The target is a nuclear transport factor 2 family protein from Micrococcaceae.

Target sequence: MQHEEKSMIEELERARYRAVLHGDHEAFERLCHTELIYGHSGGNRDSRAEYTEKLRTGALSYHAISHSIERITIVGEAALVFGQMSSDLTVNGLSKSMECSFLSIWLQEFGSWKFAAYQPTPLVGAGPFP

Starting minibinder: MEEFEKISPEELEKILKENSEEGQEILDAYFDDDGKEYVLKLKSGNRLIEIYISKKSGFDISKVAAILRRYARRNGERRSSR

Every structure and every effect on binding described here comes from computation, so read each as a prediction rather than a measurement.

## Candidate 1

G35E+Y52E is predicted to impair binding severely. In the starting binder, loop residue G35 grazes the target's H22, while Y52, on strand 3, rests against target R18 and pairs its backbone with target I65. The mutations add negative charge and remove an aromatic ring. The model cannot place this candidate reliably, so neither mutation can be singled out, and the starting design stays.

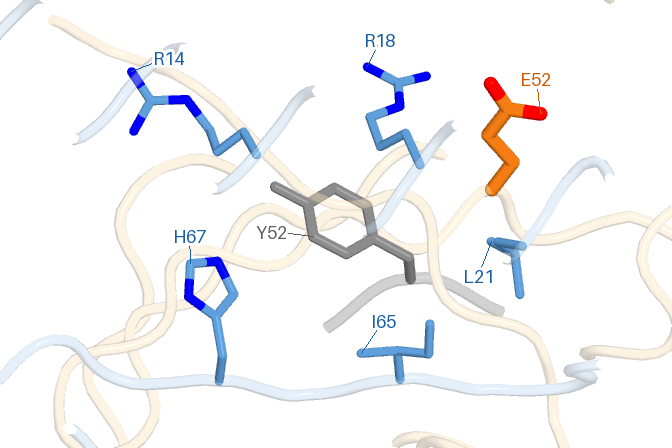
Y52E laid onto the earlier pose near target R14, R18, L21, I65 and H67, with the old side chain gray, the new one orange and target residues blue. Only one of the repeated predictions is pictured each time, with dashes for its possible hydrogen bonds; a bond that most other predictions lack is treated as absent in the text.

## Candidate 2

D32E+R47K+L48G+I51V brings a large predicted loss. Binder D32, on strand 1, normally forms a salt bridge with target R18. On strand 3, R47 engages target E70 and Q84, L48 makes a backbone hydrogen bond to target S68, and I51 leans on target S66. No dependable complex emerges. Charges are conserved, but their reach changes, and glycine may loosen the strand.

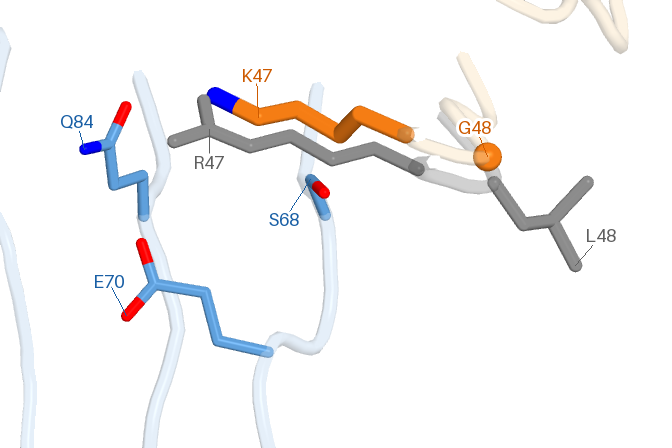
L48G and R47K beside target S68, E70 and Q84.

## Candidate 3

With E37N+E50S+S57N+Y71N, the binder is less likely to bind, by the model. Neutralizing E37, on strand 2, and E50, on strand 3, removes their salt bridges to target R18 and R14, respectively. On the binder's helix 2, N71 loses the tyrosine's hydrogen bond to target S66. Loop residue N57 gains one to target H63, evidently too little to compensate.

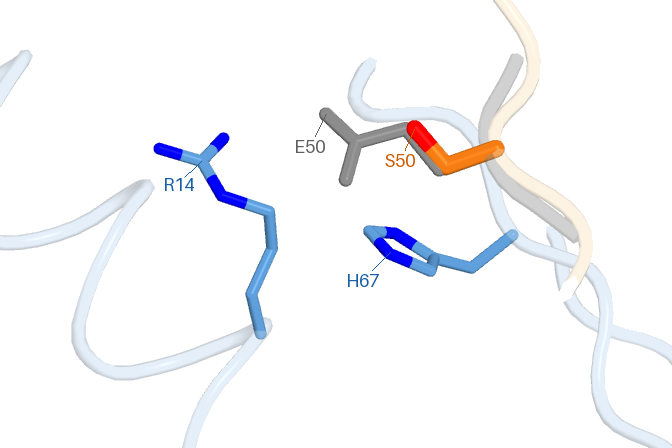
E50S next to target R14 and H67.

## Candidate 4

The predicted effect of I51Y+S54R is strongly negative. Both mutations enlarge side chains on strand 3, where binder I51 touches target S66, and the small S54 sits against target L21 and H63, pairing with the latter's backbone. Crowding could keep the strands apart, although the modeled complex is too uncertain to show this.

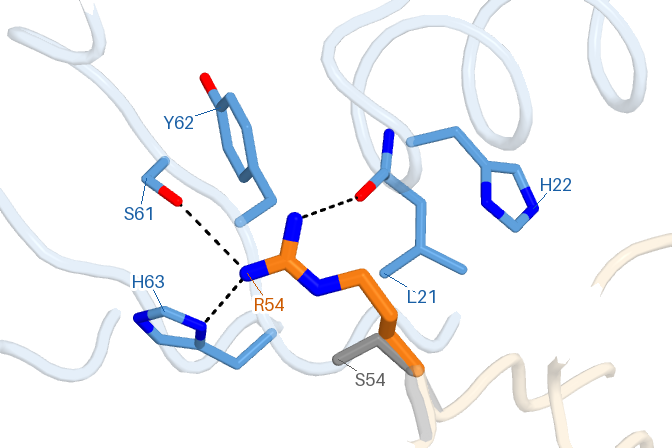
S54R among target L21, H22, S61, Y62 and H63.

## Candidate 5

L48V+Y52T makes binding much less likely, by the model. The original residues hydrogen-bond through the backbone, L48 to target S68 and Y52 to target I65. Valine and threonine generally suit strands, yet the binder finds no convincing position. Losing the ring that lies against target R18 might contribute, but the cause is unresolved.

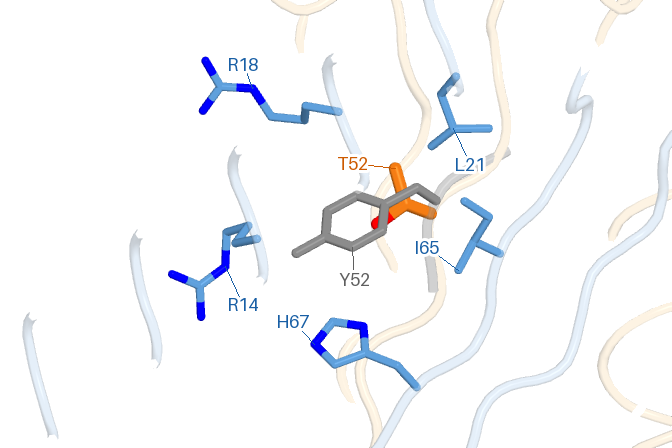
Y52T near target R14, R18, L21, I65 and H67.

## Candidate 6

E37D+R47K+E50I+Y71A is predicted to impair binding. Binder D37 preserves the glutamate's contacts, including the salt bridge to target R18. The others give up polar interactions: K47 hardly reaches target E70, I50 touches target R14 but cannot pair with its charge, and A71 lets go of target S66. Binder Y52 spreads over more of the target, apparently without making up the difference. The starting design remains the best design so far.

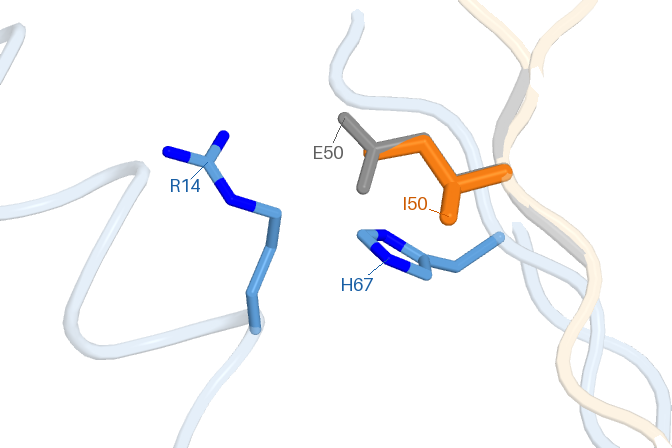
E50I beside target R14 and H67.

## Candidate 7

G35E+S57K is predicted to improve binding. Where glycine only brushed the target's H22, E35 now lies against it and forms a hydrogen bond. K57, in another binder loop, keeps the contact serine made with target H63. Elsewhere, binder Y52 hydrogen-bonds to target R14 and binder I53 meets target A64.

Giving the histidine a polar partner is a plausible source of the gain, though the mutations are not tested separately. G35E also appeared in candidate 1, so its effect there may have depended on Y52E. Both mutations carry forward in the new best design so far.

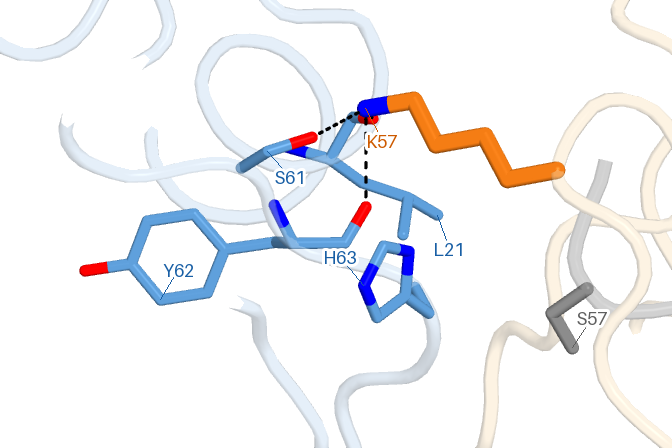
S57K near target L21, S61, Y62 and H63.

## Candidate 8

S54F+Y71K produces a large predicted loss against that new design. Phenylalanine replaces the small serine beside target L21 and H63. Lysine replaces a tyrosine that hydrogen-bonds to target S66 and the backbone of Q84, and touches S68. No trustworthy arrangement results. As in candidate 4, bulk at binder position 54 is a suspect, but again it is not the only change.

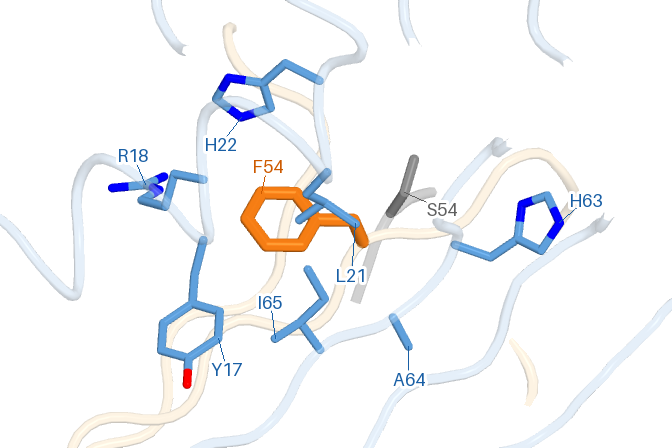
S54F laid onto the earlier pose, near target L21, H22 and H63.

## Candidate 9

For V39N+R47M+I51Y+K57E, the predicted effect is sharply negative. Uncharged M47 loses the salt bridge to target E70, and N39, on strand 2, loses valine's faint contact with target R18. E57 still touches target H63 despite the reversed charge. Y51 covers more than isoleucine did, spanning target A64, I65 and S66, so broader contact at one position does not guarantee a better prediction.

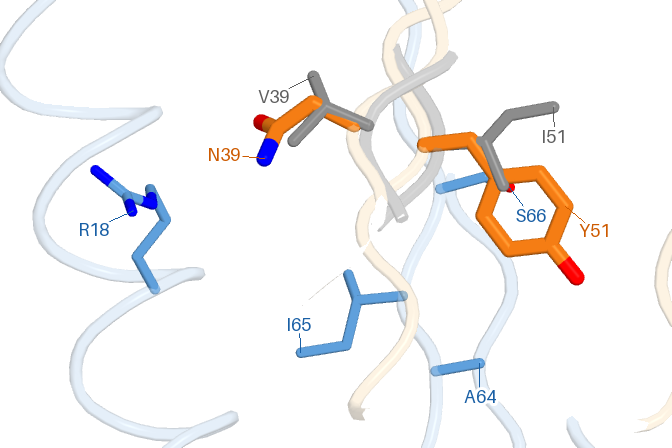
I51Y and V39N with target R18, A64, I65 and S66.

## Candidate 10

E37K+K57F is predicted to impair binding greatly. Binder E37 had paired with target R18 and hydrogen-bonded to target H22, while K57 lay along target H63. A lysine facing R18 could turn attraction into repulsion. The model leaves the binder's placement unsettled, however, and the phenylalanine may share responsibility.

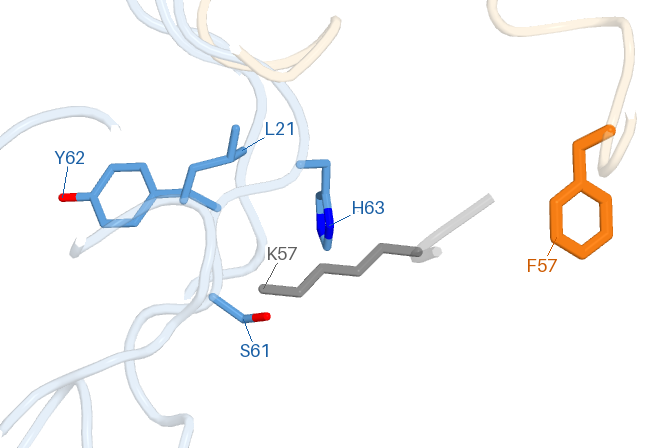
K57F laid onto the earlier pose beside target L21, S61, Y62 and H63.

## Candidate 11

A large predicted loss follows K57M+I67K. Binder M57 retains contact with target H63 and also reaches D88. On helix 2, I67 had rested against target S66, whereas K67 only skims S66 and S86. Putting a charge where a hydrophobic side chain met the target's sheet may be costly, as may removing the charge at binder position 57.

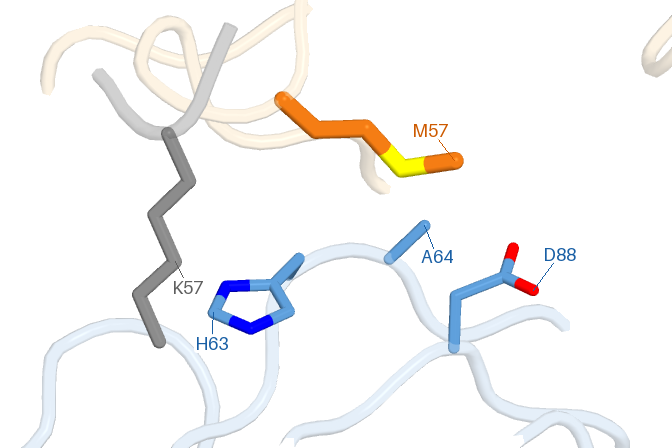
K57M near target H63, A64 and D88, with the old binder laid onto the new pose.

## Candidate 12

The E35Y+Y52P+S54L+R70V candidate is far less likely to bind, by the model, and has no credible docked structure. The replaced residues had engaged target H22 (from E35), R14, R18 and I65 (from Y52), L21 and H63 (from S54), and E99 (from R70). Proline is a natural suspect because it lacks a backbone NH and fits poorly in paired strands. Valine also cannot maintain the salt bridge to target E99.

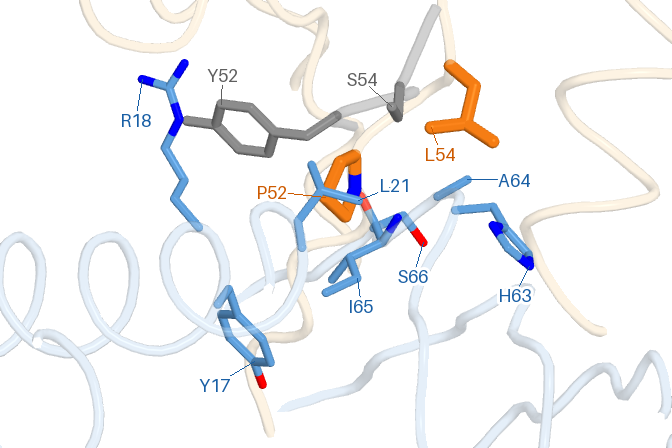
Y52P and S54L laid onto the earlier pose, near target R18, L21, H63 and I65.

## Candidate 13

V39Y+I49N has a negative predicted effect. Both binder positions were peripheral and remain so: Y39 loses a light touch on target R18, and N49, on strand 3, only grazes target S66, H67 and S68. However, the binder shifts, separating its D32 from target R18 and its E35 from target H22. Residues with little direct contact may still help position those that have more.

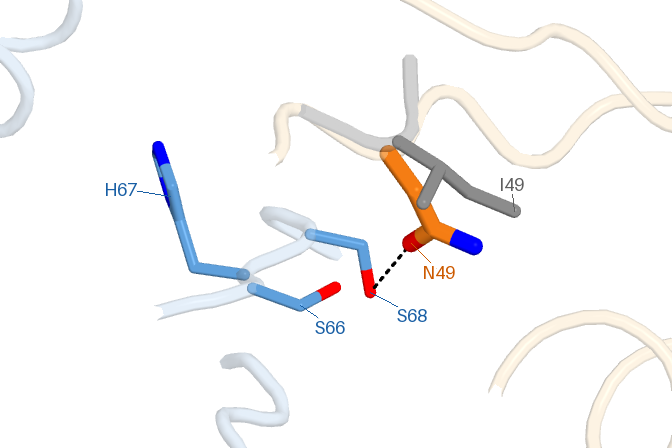
I49N alongside target S66, H67 and S68.

## Candidate 14

E35Y+I53N is predicted to impair binding substantially. Tyrosine replaces the glutamate hydrogen-bonded to target H22, and polar asparagine replaces the strand 3 isoleucine that sits against target A64. An alanine's methyl group offers asparagine no polar partner, which could matter, but there is no reliable complex in which to check.

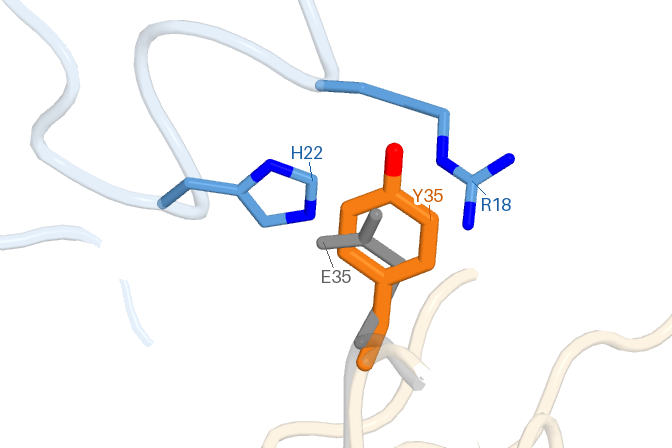
E35Y laid onto the earlier pose near target R18 and H22.

## Candidate 15

E35V+L48F+F59L+Y71M gives a large predicted loss. Binder V35 still touches target H22 but cannot hydrogen-bond to it, and F48 loses the backbone bond to target S68. M71 keeps only a faint touch on target S66 in place of tyrosine's broader interactions. Binder loop position 59 makes no lasting contact either way. The combined losses may explain the result, and candidate 7 remains the best design so far.

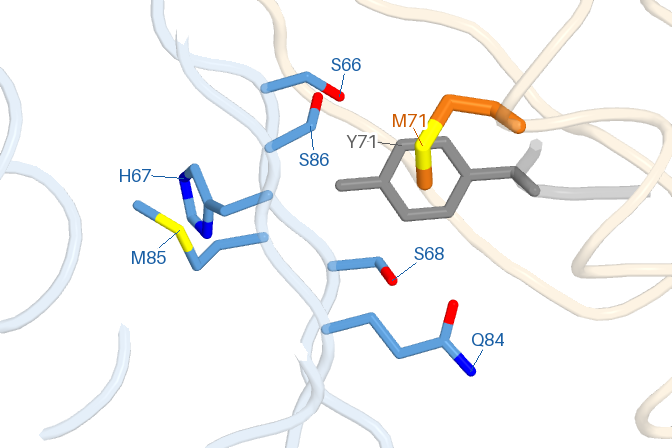
Y71M facing target S66, S68, Q84 and S86.

## Candidate 16

The predicted effect of Y71F+R74Q, both on helix 2, is positive. Q74 hydrogen-bonds to target Q84, where arginine had simply rested against Q84 and L123. F71 lacks tyrosine's hydroxyl, loses its hydrogen bonds and only lightly touches target S66. Elsewhere, binder E50 and Y52 pick up target Y17.

These contacts do not clearly explain the gain, but they show that the hydroxyl is dispensable in this setting. Both mutations join the best design so far.

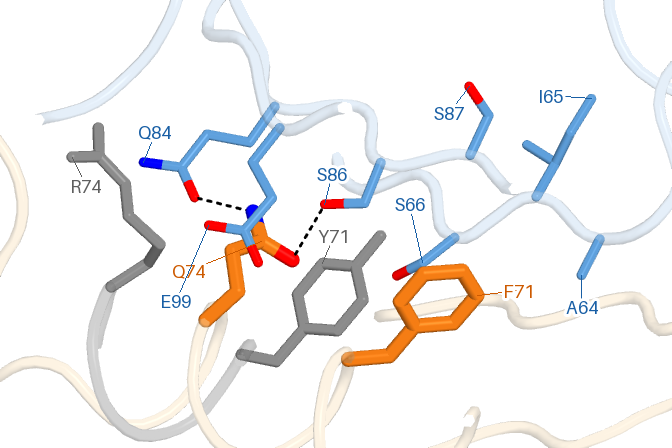
Y71F and R74Q near target S66, Q84, S86 and E99, with the old binder laid onto the new pose.

## Candidate 17

E37L+Y52E+S54N+G58I yields a predicted gain. L37 trades polar bonds with target R18 and H22 for a nonpolar fit against R18, L21 and H22. E52 gives up the ring's contacts with target Y17 and R18, but keeps its backbone pairing with I65 and adds a hydrogen bond to H67. N54 stays paired with target H63 and bonds to the backbone of L21, as binder K57 now does too. In the adjoining loop, I58 reaches target H63, where glycine made no lasting contact.

No single mutation can take the credit. Y52E was also part of candidate 1's loss, so its value probably depends on its neighbors. All four mutations carry forward.

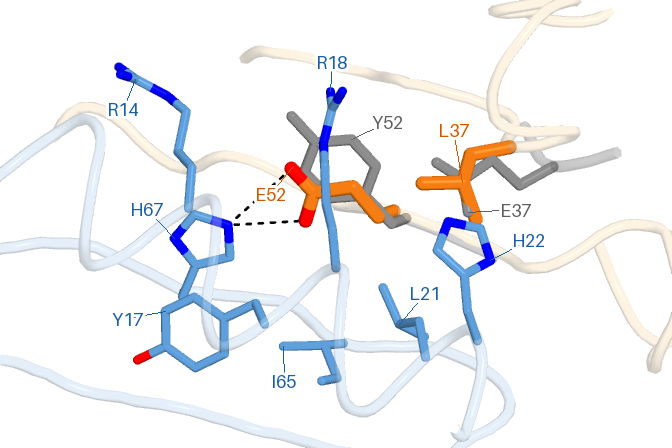
Y52E and E37L with target R18, L21, H22, I65 and H67.

## Candidate 18

With L37Y+K57F, binding becomes much less likely, by the model. Y37 hydrogen-bonds to target H22 but loses leucine's contact with R18. F57 still touches target H63, yet cannot reproduce lysine's hydrogen bonds to target S61 and the backbones of L21 and Y62. Binder E35 and E52 also lose their bonds to target H22 and H67. The lysine's amino group may help anchor this end of the interface.

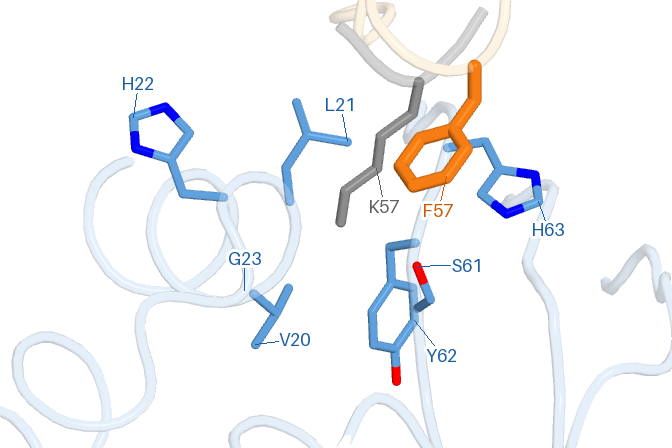
K57F near target L21, S61, Y62 and H63.

## What the predictions favor

Candidate 17 is the best design overall. It carries G35E+E37L+Y52E+S54N+S57K+G58I+Y71F+R74Q, with a confidently modeled interface and a large predicted gain over the start.

Final minibinder: MEEFEKISPEELEKILKENSEEGQEILDAYFDDDEKLYVLKLKSGNRLIEIEINKKKIFDISKVAAILRRFARQNGERRSSR

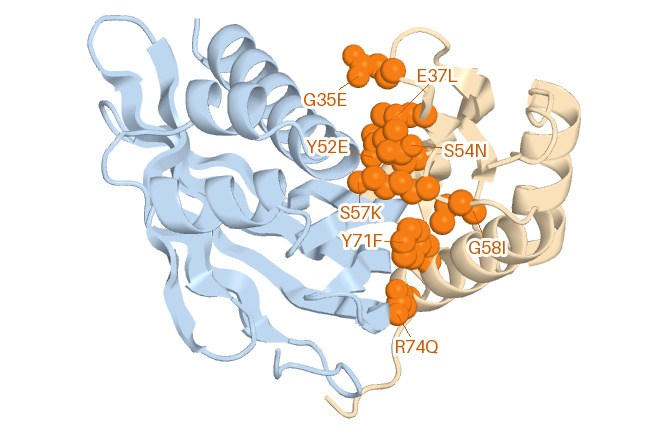
The final complex, with the target pale blue, the binder pale orange and side chains that differ from the start shown as orange spheres.

The predictions favor a binder that extends the target's sheet, with binder positions 50, 52 and 54 pairing backbone to backbone with target H67, I65 and H63. Along that strand, they favor glutamate at 50 for target R14, isoleucines at 51 and 53 against target S66 and A64, and a compact polar residue at 54. Position 52 can be tyrosine or, in the final context, glutamate. Binder R47 adds hydrogen bonds to target S68 and Q84.

Around the target's R18, L21 and H22, the preferred combination is a hydrogen-bonding glutamate at binder position 35 and leucine at 37. Lysine at 57 supplies bonds to nearby backbone, while isoleucine at 58 covers target H63. On the binder's helix 2, hydrophobic I67 and F71 lie against the target's sheet around A64, with F71 making much fuller contact in the final model. Around them, binder Q74 and N75 hydrogen-bond to target S86 and S66, and binder R70 and R78 pair with target D88 and E99.

The predictions disfavor proline or glycine in the pairing strand, bulky residues at binder positions 51 and 54, lysine at 37 or 67, nonaromatic residues at 71, and replacing R47, E50 or K57. Every mutation was tested in combination, so these preferences are inferences and may change with the surrounding sequence.